A surface that mixes apolar and charged side chains across helices and strands sets a binder a chemical problem: whatever it covers loses contact with water, and the new interactions must repay that cost. The target here, a DUF4783 domain-containing protein from Hymenobacter, presents such a surface to a 63-residue minibinder.

Target sequence: MKNLLLLFVLLPSFGAWAQVPSKLEEEKAKQAVRADIEKRASARRMIYQPGEFQTSLYANTEQKADLAGSIVVVHSFQVKDSTDVRRPYQVSYLVTAAGQVYVQEVVTPRR

Starting binder: SLPSEGDFYVIEEDGKVYVRDLDGNDVLEVKRPLDDFLYFLSFYFDVEIEKLSDNVYFVRFLQ

Predicted complex (target, then binder):
């Protein structure tokens, strides 16, 4: 079987995908963030209510090898403690390719 | 980004909130009121927060 139709070189789409996190990488990063918050909220007997996630590639402008392939996760959520006061947060996380979760910035409006 | 779970200061200066490392470098500007950020730290991390002055707090990670 030697058809010229087996020359399926669809090159143009590969380059675009290399610059954007795959769906799998995105979902792993979101889950890593969710798991981290769930652990911390459980340790304080708080209720975590997840909201929206936004993901993007970390620019890594400083070219640090341990941060290569990292994903920025901006996550909105609320926590509630025993006083029933709900506290909203929006947190920017850095999730490394190894799955480490770091808080970059807390940007949540107070109201 | 926040220090890698090392101790740090939280300082309010000129209406802005900063995380300052032990060497005195401002490593993060916090875009929240001071009290909301301190609550986030006490929720998210296992820390003790010591008020040093009206505008300076020391955050110590518990072992």

All structures and outcomes are computed, so each verdict reflects how a modelled interface scores and involves no experiment. Each step mutates the template, the best binder so far. The first template is the starting binder, which cannot be placed reliably on the target.

## Step 1: R32M

R32M scores above the starting binder and becomes the template. The complex now has a defined pose, with Met32, in a binder loop, resting against target Tyr89, Val106, Val107 and Thr108. This largely apolar patch probably accepts a flexible thioether more readily than a charged guanidinium group, which is costly to strip of water.

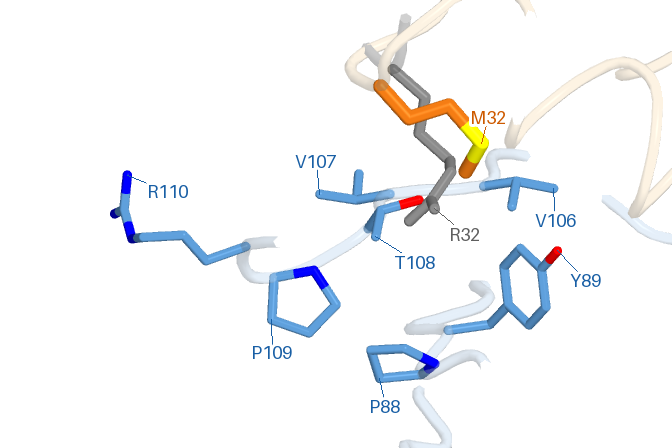
R32M near target Tyr89, Val106, Val107 and Thr108, with the old side chain gray, the new one orange and target residues blue. Dashes in these pictures mark polar contacts in a single prediction; some don't hold up in repeat predictions, and the text doesn't count them.

## Step 2: K31G and S42I

Together, K31G and S42I are predicted to be neutral, and the template stands. Binder position 31, in the third strand, only grazes target Val106 to Thr108 as either lysine or glycine. Position 42, in the first helix, hydrogen-bonds to target Arg44 through its backbone, which isoleucine can do as well as serine.

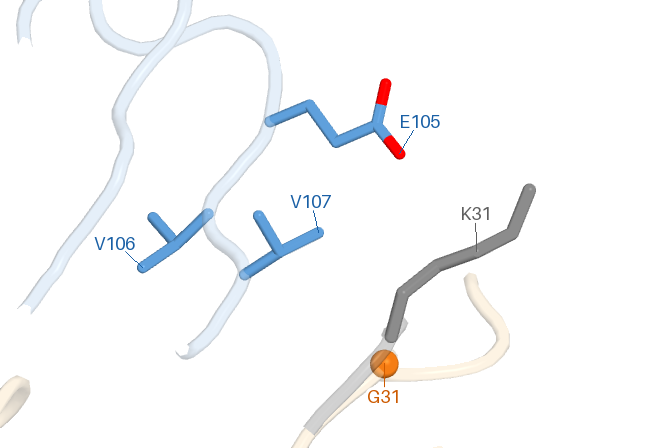
K31G beside target Glu105, Val106 and Val107.

## Step 3: S4Y, F40Y and S42W

The combination of S4Y, F40Y and S42W scores far below the template and is discarded. No reliable pose remains. In the template, binder Phe40 lies against target Tyr89, Val91 and Val106, Ser42 contributes a backbone bond, and Ser4 has no stable partner. Burying a hydroxyl at position 40 may be costly, but the added bulk at the other positions could also be responsible.

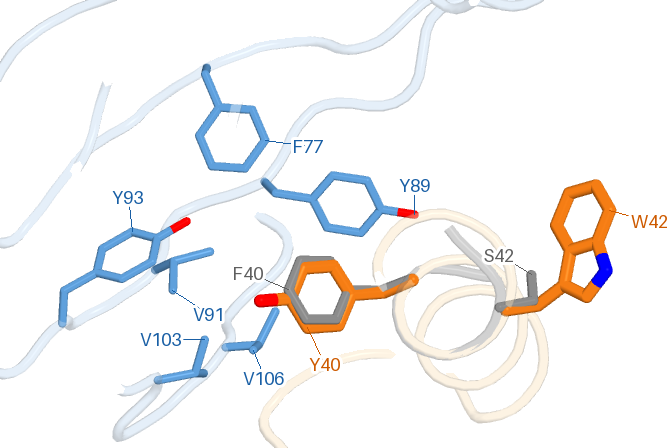
F40Y and S42W overlaid on the template pose, with target Phe77, Tyr89, Val91 and Val106.

## Step 4: Y39D and F45Y

Y39D with F45Y is predicted to be beneficial, and both are carried forward. In the binder helix, Tyr39 contacts target Met46 and Arg87 and hydrogen-bonds to Asp81, whereas Asp39 forms a salt bridge with Arg87. Binder loop position 45 keeps its backbone bond to target Arg44.

The pose also shifts: binder Phe43 reaches target Phe77, and the backbone bond to target Tyr89 passes from binder Asp36 to Phe40. A smaller residue at 39 may let the helix settle differently, although neither mutation is tested alone.

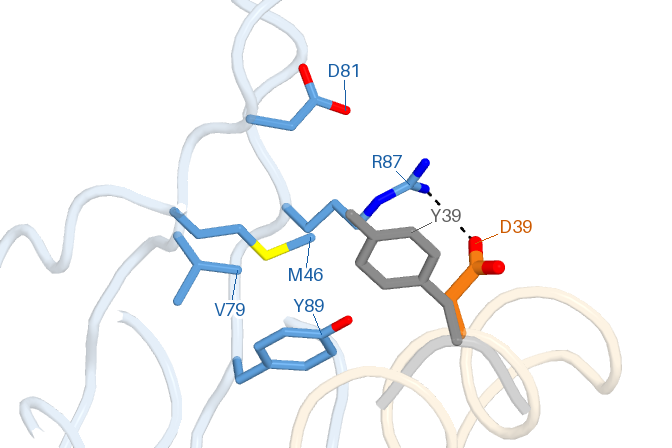
Y39D among target Met46, Asp81 and Arg87.

## Step 5: F40L

F40L is predicted to be strongly deleterious and is dropped. Binder Phe40 sits against target Tyr89, Val91 and Val106, and with leucine there the complex has no dependable pose. Since leucine is also apolar, the patch appears to need the size or flat face of the ring.

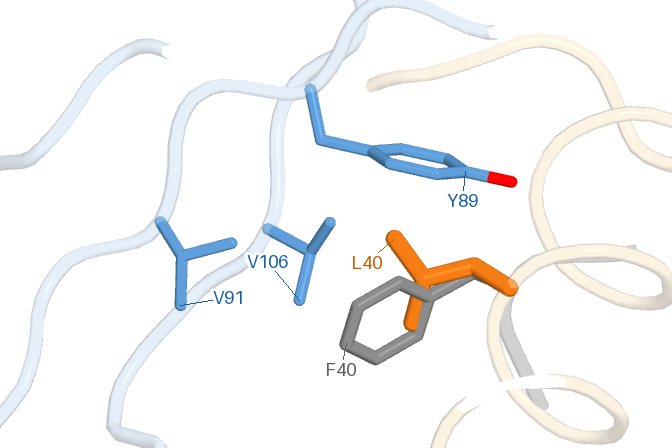
F40L overlaid on the template pose, beside target Tyr89, Val91 and Val106.

## Step 6: Y44R

With Y44R, the binder scores above the template and replaces it. Tyr44, in the binder helix, hydrogen-bonds to target Asp36 and contacts Arg40, Tyr93 and Val103. Arginine gives up Tyr93 but forms a salt bridge with that aspartate. Elsewhere, binder Leu2 and Phe40 gain contact with target Val103, and binder Phe43 with target Ile37. The long reach of the guanidinium group and the added packing plausibly outweigh the nearby positive charge of target Arg40.

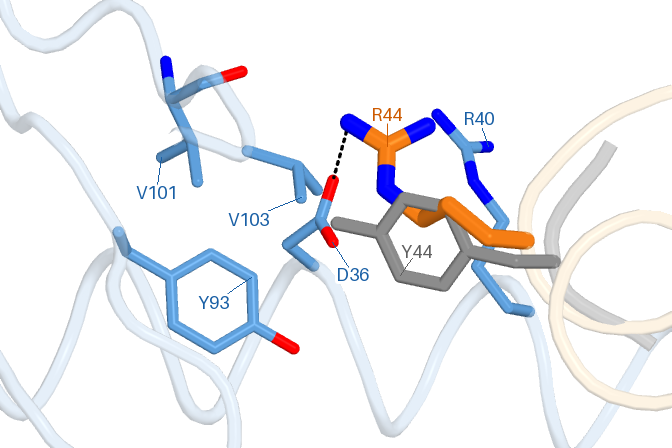
Y44R with target Asp36, Arg40, Tyr93 and Val103.

## Step 7: D39E and F40L

Paired, D39E and F40L score far below the template, and neither is kept. The binder can no longer be placed with confidence. Glutamate preserves the charge that faces target Arg87, while leucine removes the ring lying on target Tyr89, Val91, Val103 and Val106. Given its effect alone in step 5, F40L is the likely cause.

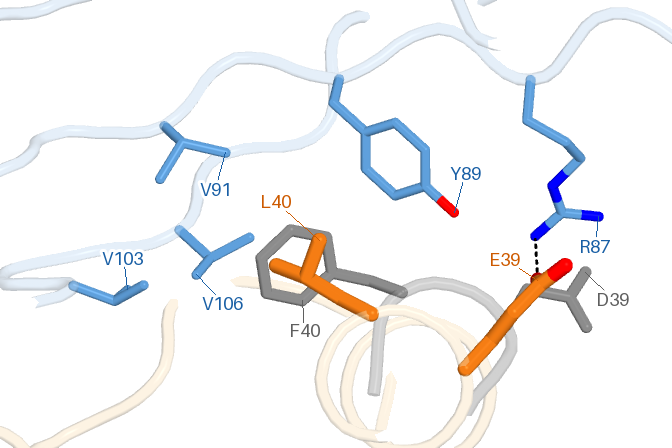
D39E and F40L near target Arg87, Tyr89, Val91 and Val106.

## Step 8: M32R

The reversion M32R is predicted to be highly deleterious, so methionine stays. Binder Met32 covers target Tyr89 and Val106, and restoring arginine leaves the pose uncertain again. The gains made since step 1 apparently cannot offset a charge at this apolar patch.

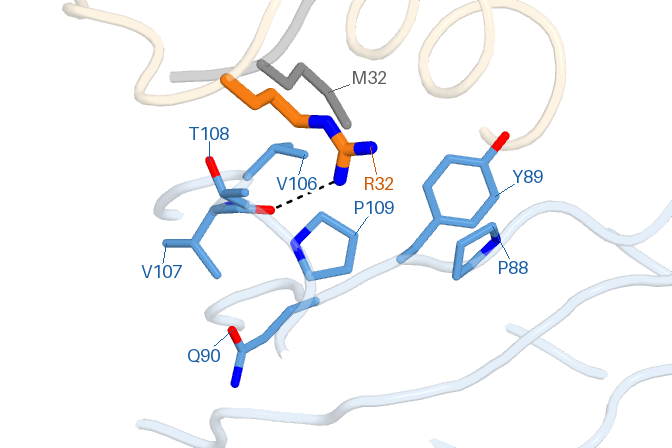
M32R beside target Tyr89, Val106, Val107 and Thr108.

## Step 9: D39N

D39N scores about level with the template, which retains Asp39. Asparagine still lies against target Arg87 but forms no salt bridge, and binder Phe40 loses its backbone bond to target Tyr89. The charge at 39 therefore seems dispensable, which cautions against crediting step 4 to the salt bridge.

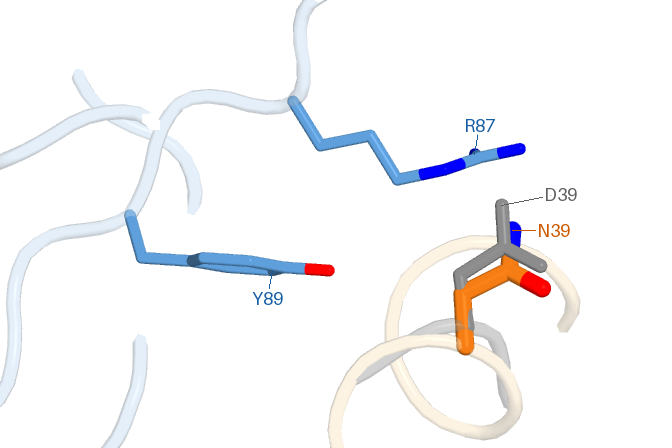
D39N next to target Arg87 and Tyr89.

## Step 10: F43M

F43M scores far below the template and is rejected. Phe43 projects from the binder helix into a site lined by target Ile37, Arg40, Ala41, Met46 and Val79. Methionine yields no reliable pose, perhaps because a thin, flexible chain cannot fill this space as a rigid ring does.

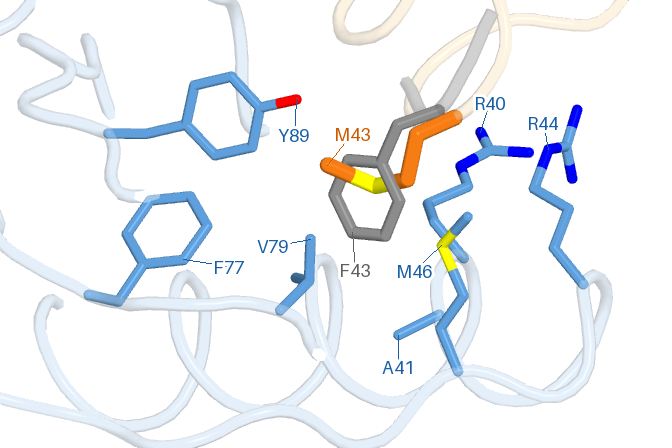
F43M among target Arg40, Ala41, Met46 and Val79.

## Step 11: D36S and R44K

D36S combined with R44K is predicted to be strongly deleterious, and the template is unchanged. Binder position 36, in the helix, only brushes target Tyr89 before and after. Binder Lys44 keeps the salt bridge to target Asp36 but no longer lies against target Arg40, and binder Leu2 leaves target Val103. Lysine may be a poor substitute for the flat guanidinium group, but these modest changes do not clearly explain so large a drop, and D36S may contribute.

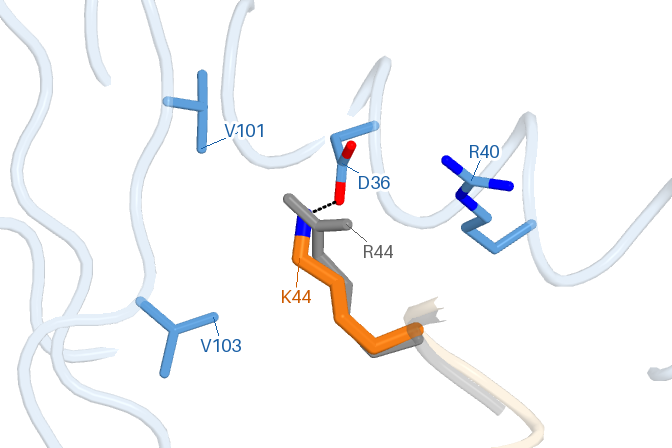
R44K with target Asp36, Arg40, Val101 and Val103.

## Step 12: D46L

The loop mutation D46L scores far below the template and is set aside. Binder Asp46 forms a salt bridge with target Arg44, and with leucine the pose becomes unreliable. That arginine also bonds to the binder backbone at positions 42, 43 and 45, so the carboxylate probably balances its charge at the end of the binder helix.

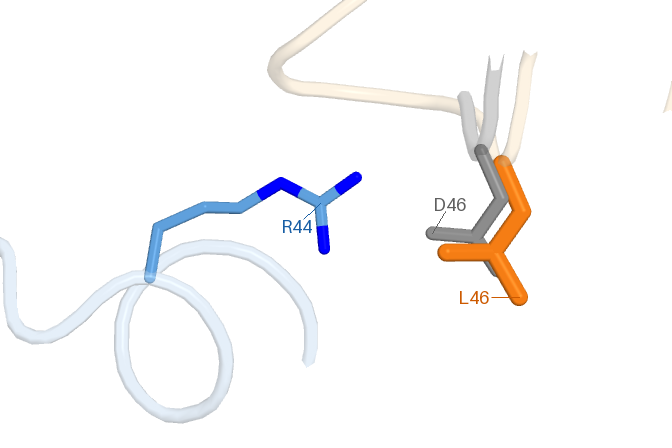
D46L beside target Arg44.

## Step 13: S1Q, S4D and L28I

As a group, S1Q, S4D and L28I are predicted to be beneficial, and all three enter the template. Each lies in a binder loop. Ser1 grazes target Val103 and Gln104, and Gln1 extends this light contact to Leu94 and Tyr102. Binder Asp4 just reaches target Tyr102, while position 28 has no stable partner as either residue. Such faint contacts neither explain the gain nor single out a mutation.

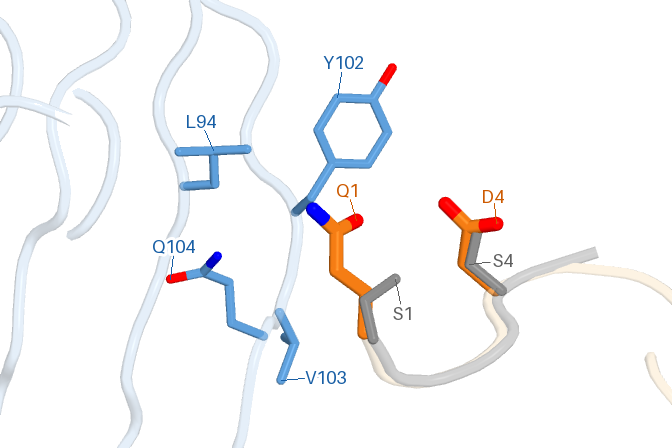
S1Q and S4D near target Leu94, Tyr102, Val103 and Gln104.

## Step 14: S42K

S42K is predicted to be neutral and is not adopted. The backbone bond to target Arg44 persists, and binder Gln1 settles against target Tyr102. As with isoleucine in step 2, the side chain seems to matter little where the main chain makes the contact.

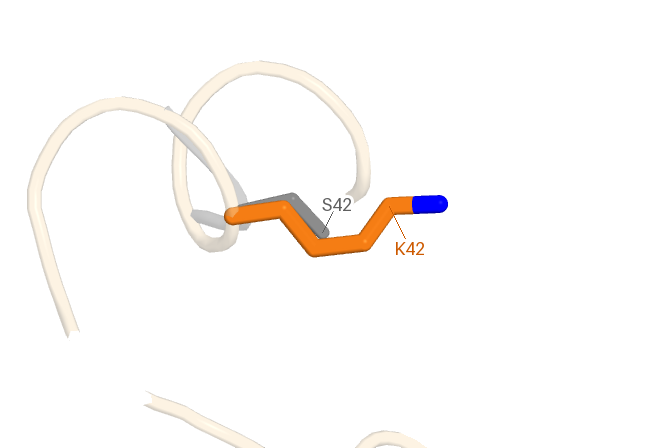
S42K, with no target residue near enough to draw.

## Step 15: P3S and D39E

A binder carrying P3S and D39E scores on a par with the template, which stays in place. Glu39 keeps the salt bridge to target Arg87, supporting F40L as the cause in step 7. Ser3, in the binder's opening loop, brushes target Tyr102, whereas proline has no steady contact.

Elsewhere, binder Gln1 meets target Tyr102, Ile28 replaces Leu2 against target Val103, and Glu29 pairs its backbone with target Gln104, while binder Phe37 leaves target Val106. These gains and losses may cancel.

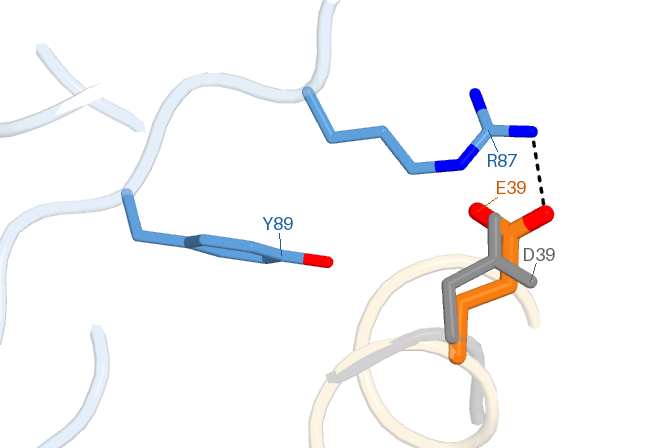
D39E next to target Arg87 and Tyr89.

## Step 16: P3S and F61H

P3S with F61H scores above the template, and both are retained. Neither position 3 nor position 61, in the binder's fifth strand, holds a steady target contact before or after. Again, binder Gln1, Ile28 and Glu29 engage target Tyr102, Val103 and Gln104 as Leu2 lets go. Binder Phe43 also loses target Phe77. The recurring rearrangement suggests that removing proline frees the opening loop, but step 15 shows it without a gain, so the benefit cannot be assigned to either mutation.

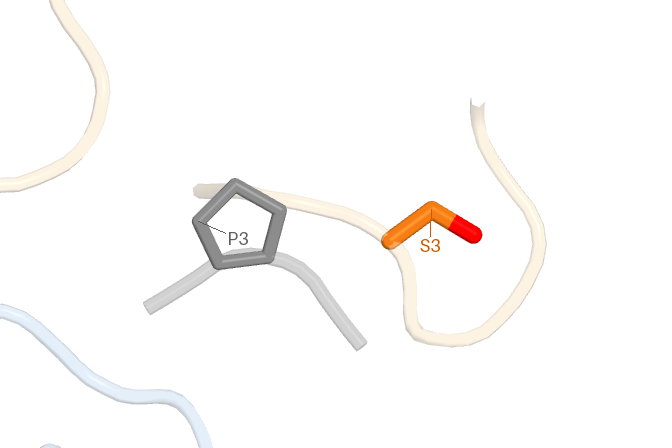
P3S, with the earlier binder overlaid on the new pose and no target residue near enough to draw.

## Step 17: F43D

F43D is predicted to be severely deleterious and is discarded. The ring that contacts target Ile37, Arg40, Ala41, Met46 and Val79 gives way to a short carboxylate, and no dependable pose results. Together with step 10, this suggests that the site calls for aromatic bulk despite the arginines around it.

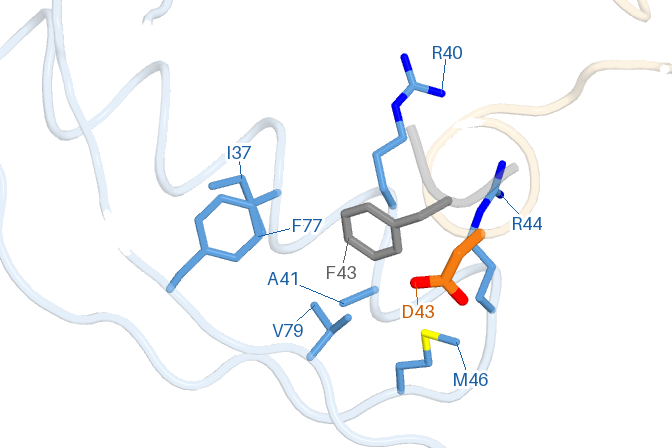
F43D overlaid on the template pose, among target Ile37, Arg40, Ala41, Met46 and Val79.

## Step 18: D4Q

D4Q scores far below the template, so aspartate remains. In this template, binder Asp4 forms a salt bridge with target Arg40. Glutamine finds no stable partner, and binder Gln1 loses its packing against target Tyr102. The charge pair plausibly tethers the binder's N-terminal loop.

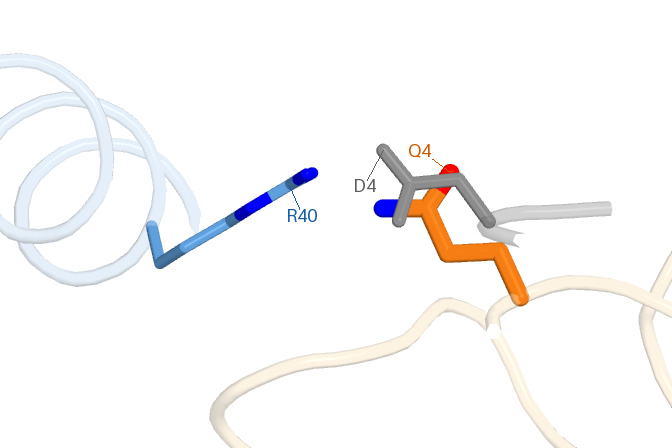
D4Q beside target Arg40.

## Step 19: R44N

R44N is predicted to be strongly deleterious and is not kept. Binder Arg44 forms a salt bridge with target Asp36, lies along Arg40 and hydrogen-bonds to the Val101 backbone. Asparagine makes only glancing contacts, probably because it is too short and lacks the charge. Packing also changes elsewhere: binder Met32 loses target Tyr89, and Phe43 takes the place of Asp39 against target Arg87.

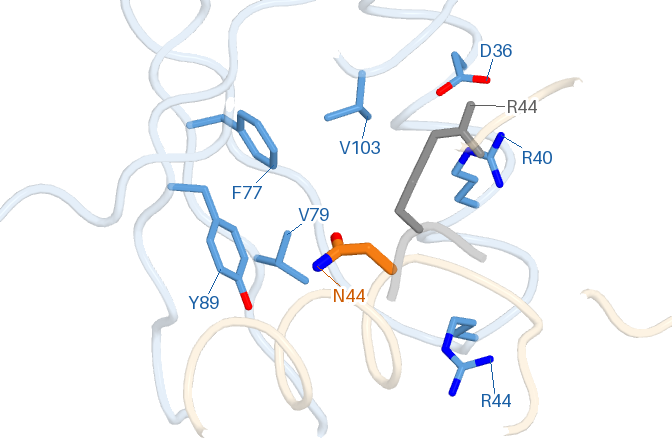
R44N with target Asp36, Arg40, Arg44, Phe77 and Tyr89.

## The resulting design

The best design is the template from step 16, which scores far above the start and has a confidently predicted interface. It carries S1Q, P3S, S4D, L28I, R32M, Y39D, Y44R, F45Y and F61H.

Final binder: QLSDEGDFYVIEEDGKVYVRDLDGNDVIEVKMPLDDFLDFLSFRYDVEIEKLSDNVYFVRHLQ

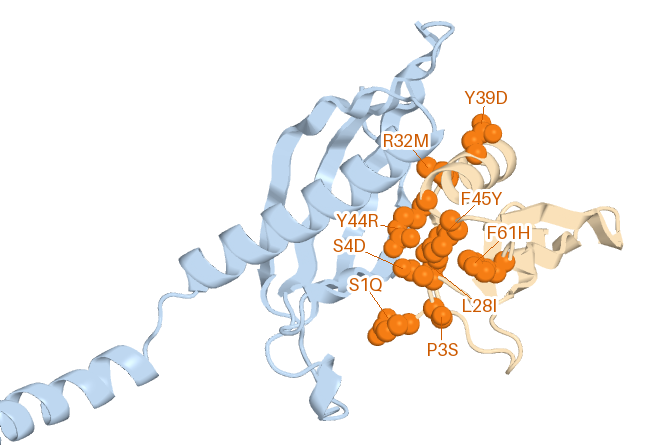
The final complex, with the target pale blue, the binder pale orange and side chains that differ from the start as orange spheres.

## What the predictions favor

The predictions favor an apolar center made of binder Met32 against target Tyr89 and Val106, Phe40 on Tyr89 and the neighboring valines, and Phe43 between target Ile37, Ala41, Met46 and Val79. Around it they favor complementary charges: binder Arg44 with target Asp36, binder Asp46 with target Arg44, and binder Asp4 with target Arg40. Binder Glu29 and Lys31 add backbone pairing along target Gln104 to Thr108.

There is latitude at binder position 39, which accepts aspartate, asparagine or glutamate, and at 42, which accepts serine, isoleucine or lysine. The changes to avoid, by these predictions, are arginine at 32, non-aromatic replacements at 40 or 43, loss of the carboxylate at 4 or 46, and a short neutral side chain at 44, where even lysine is doubtful.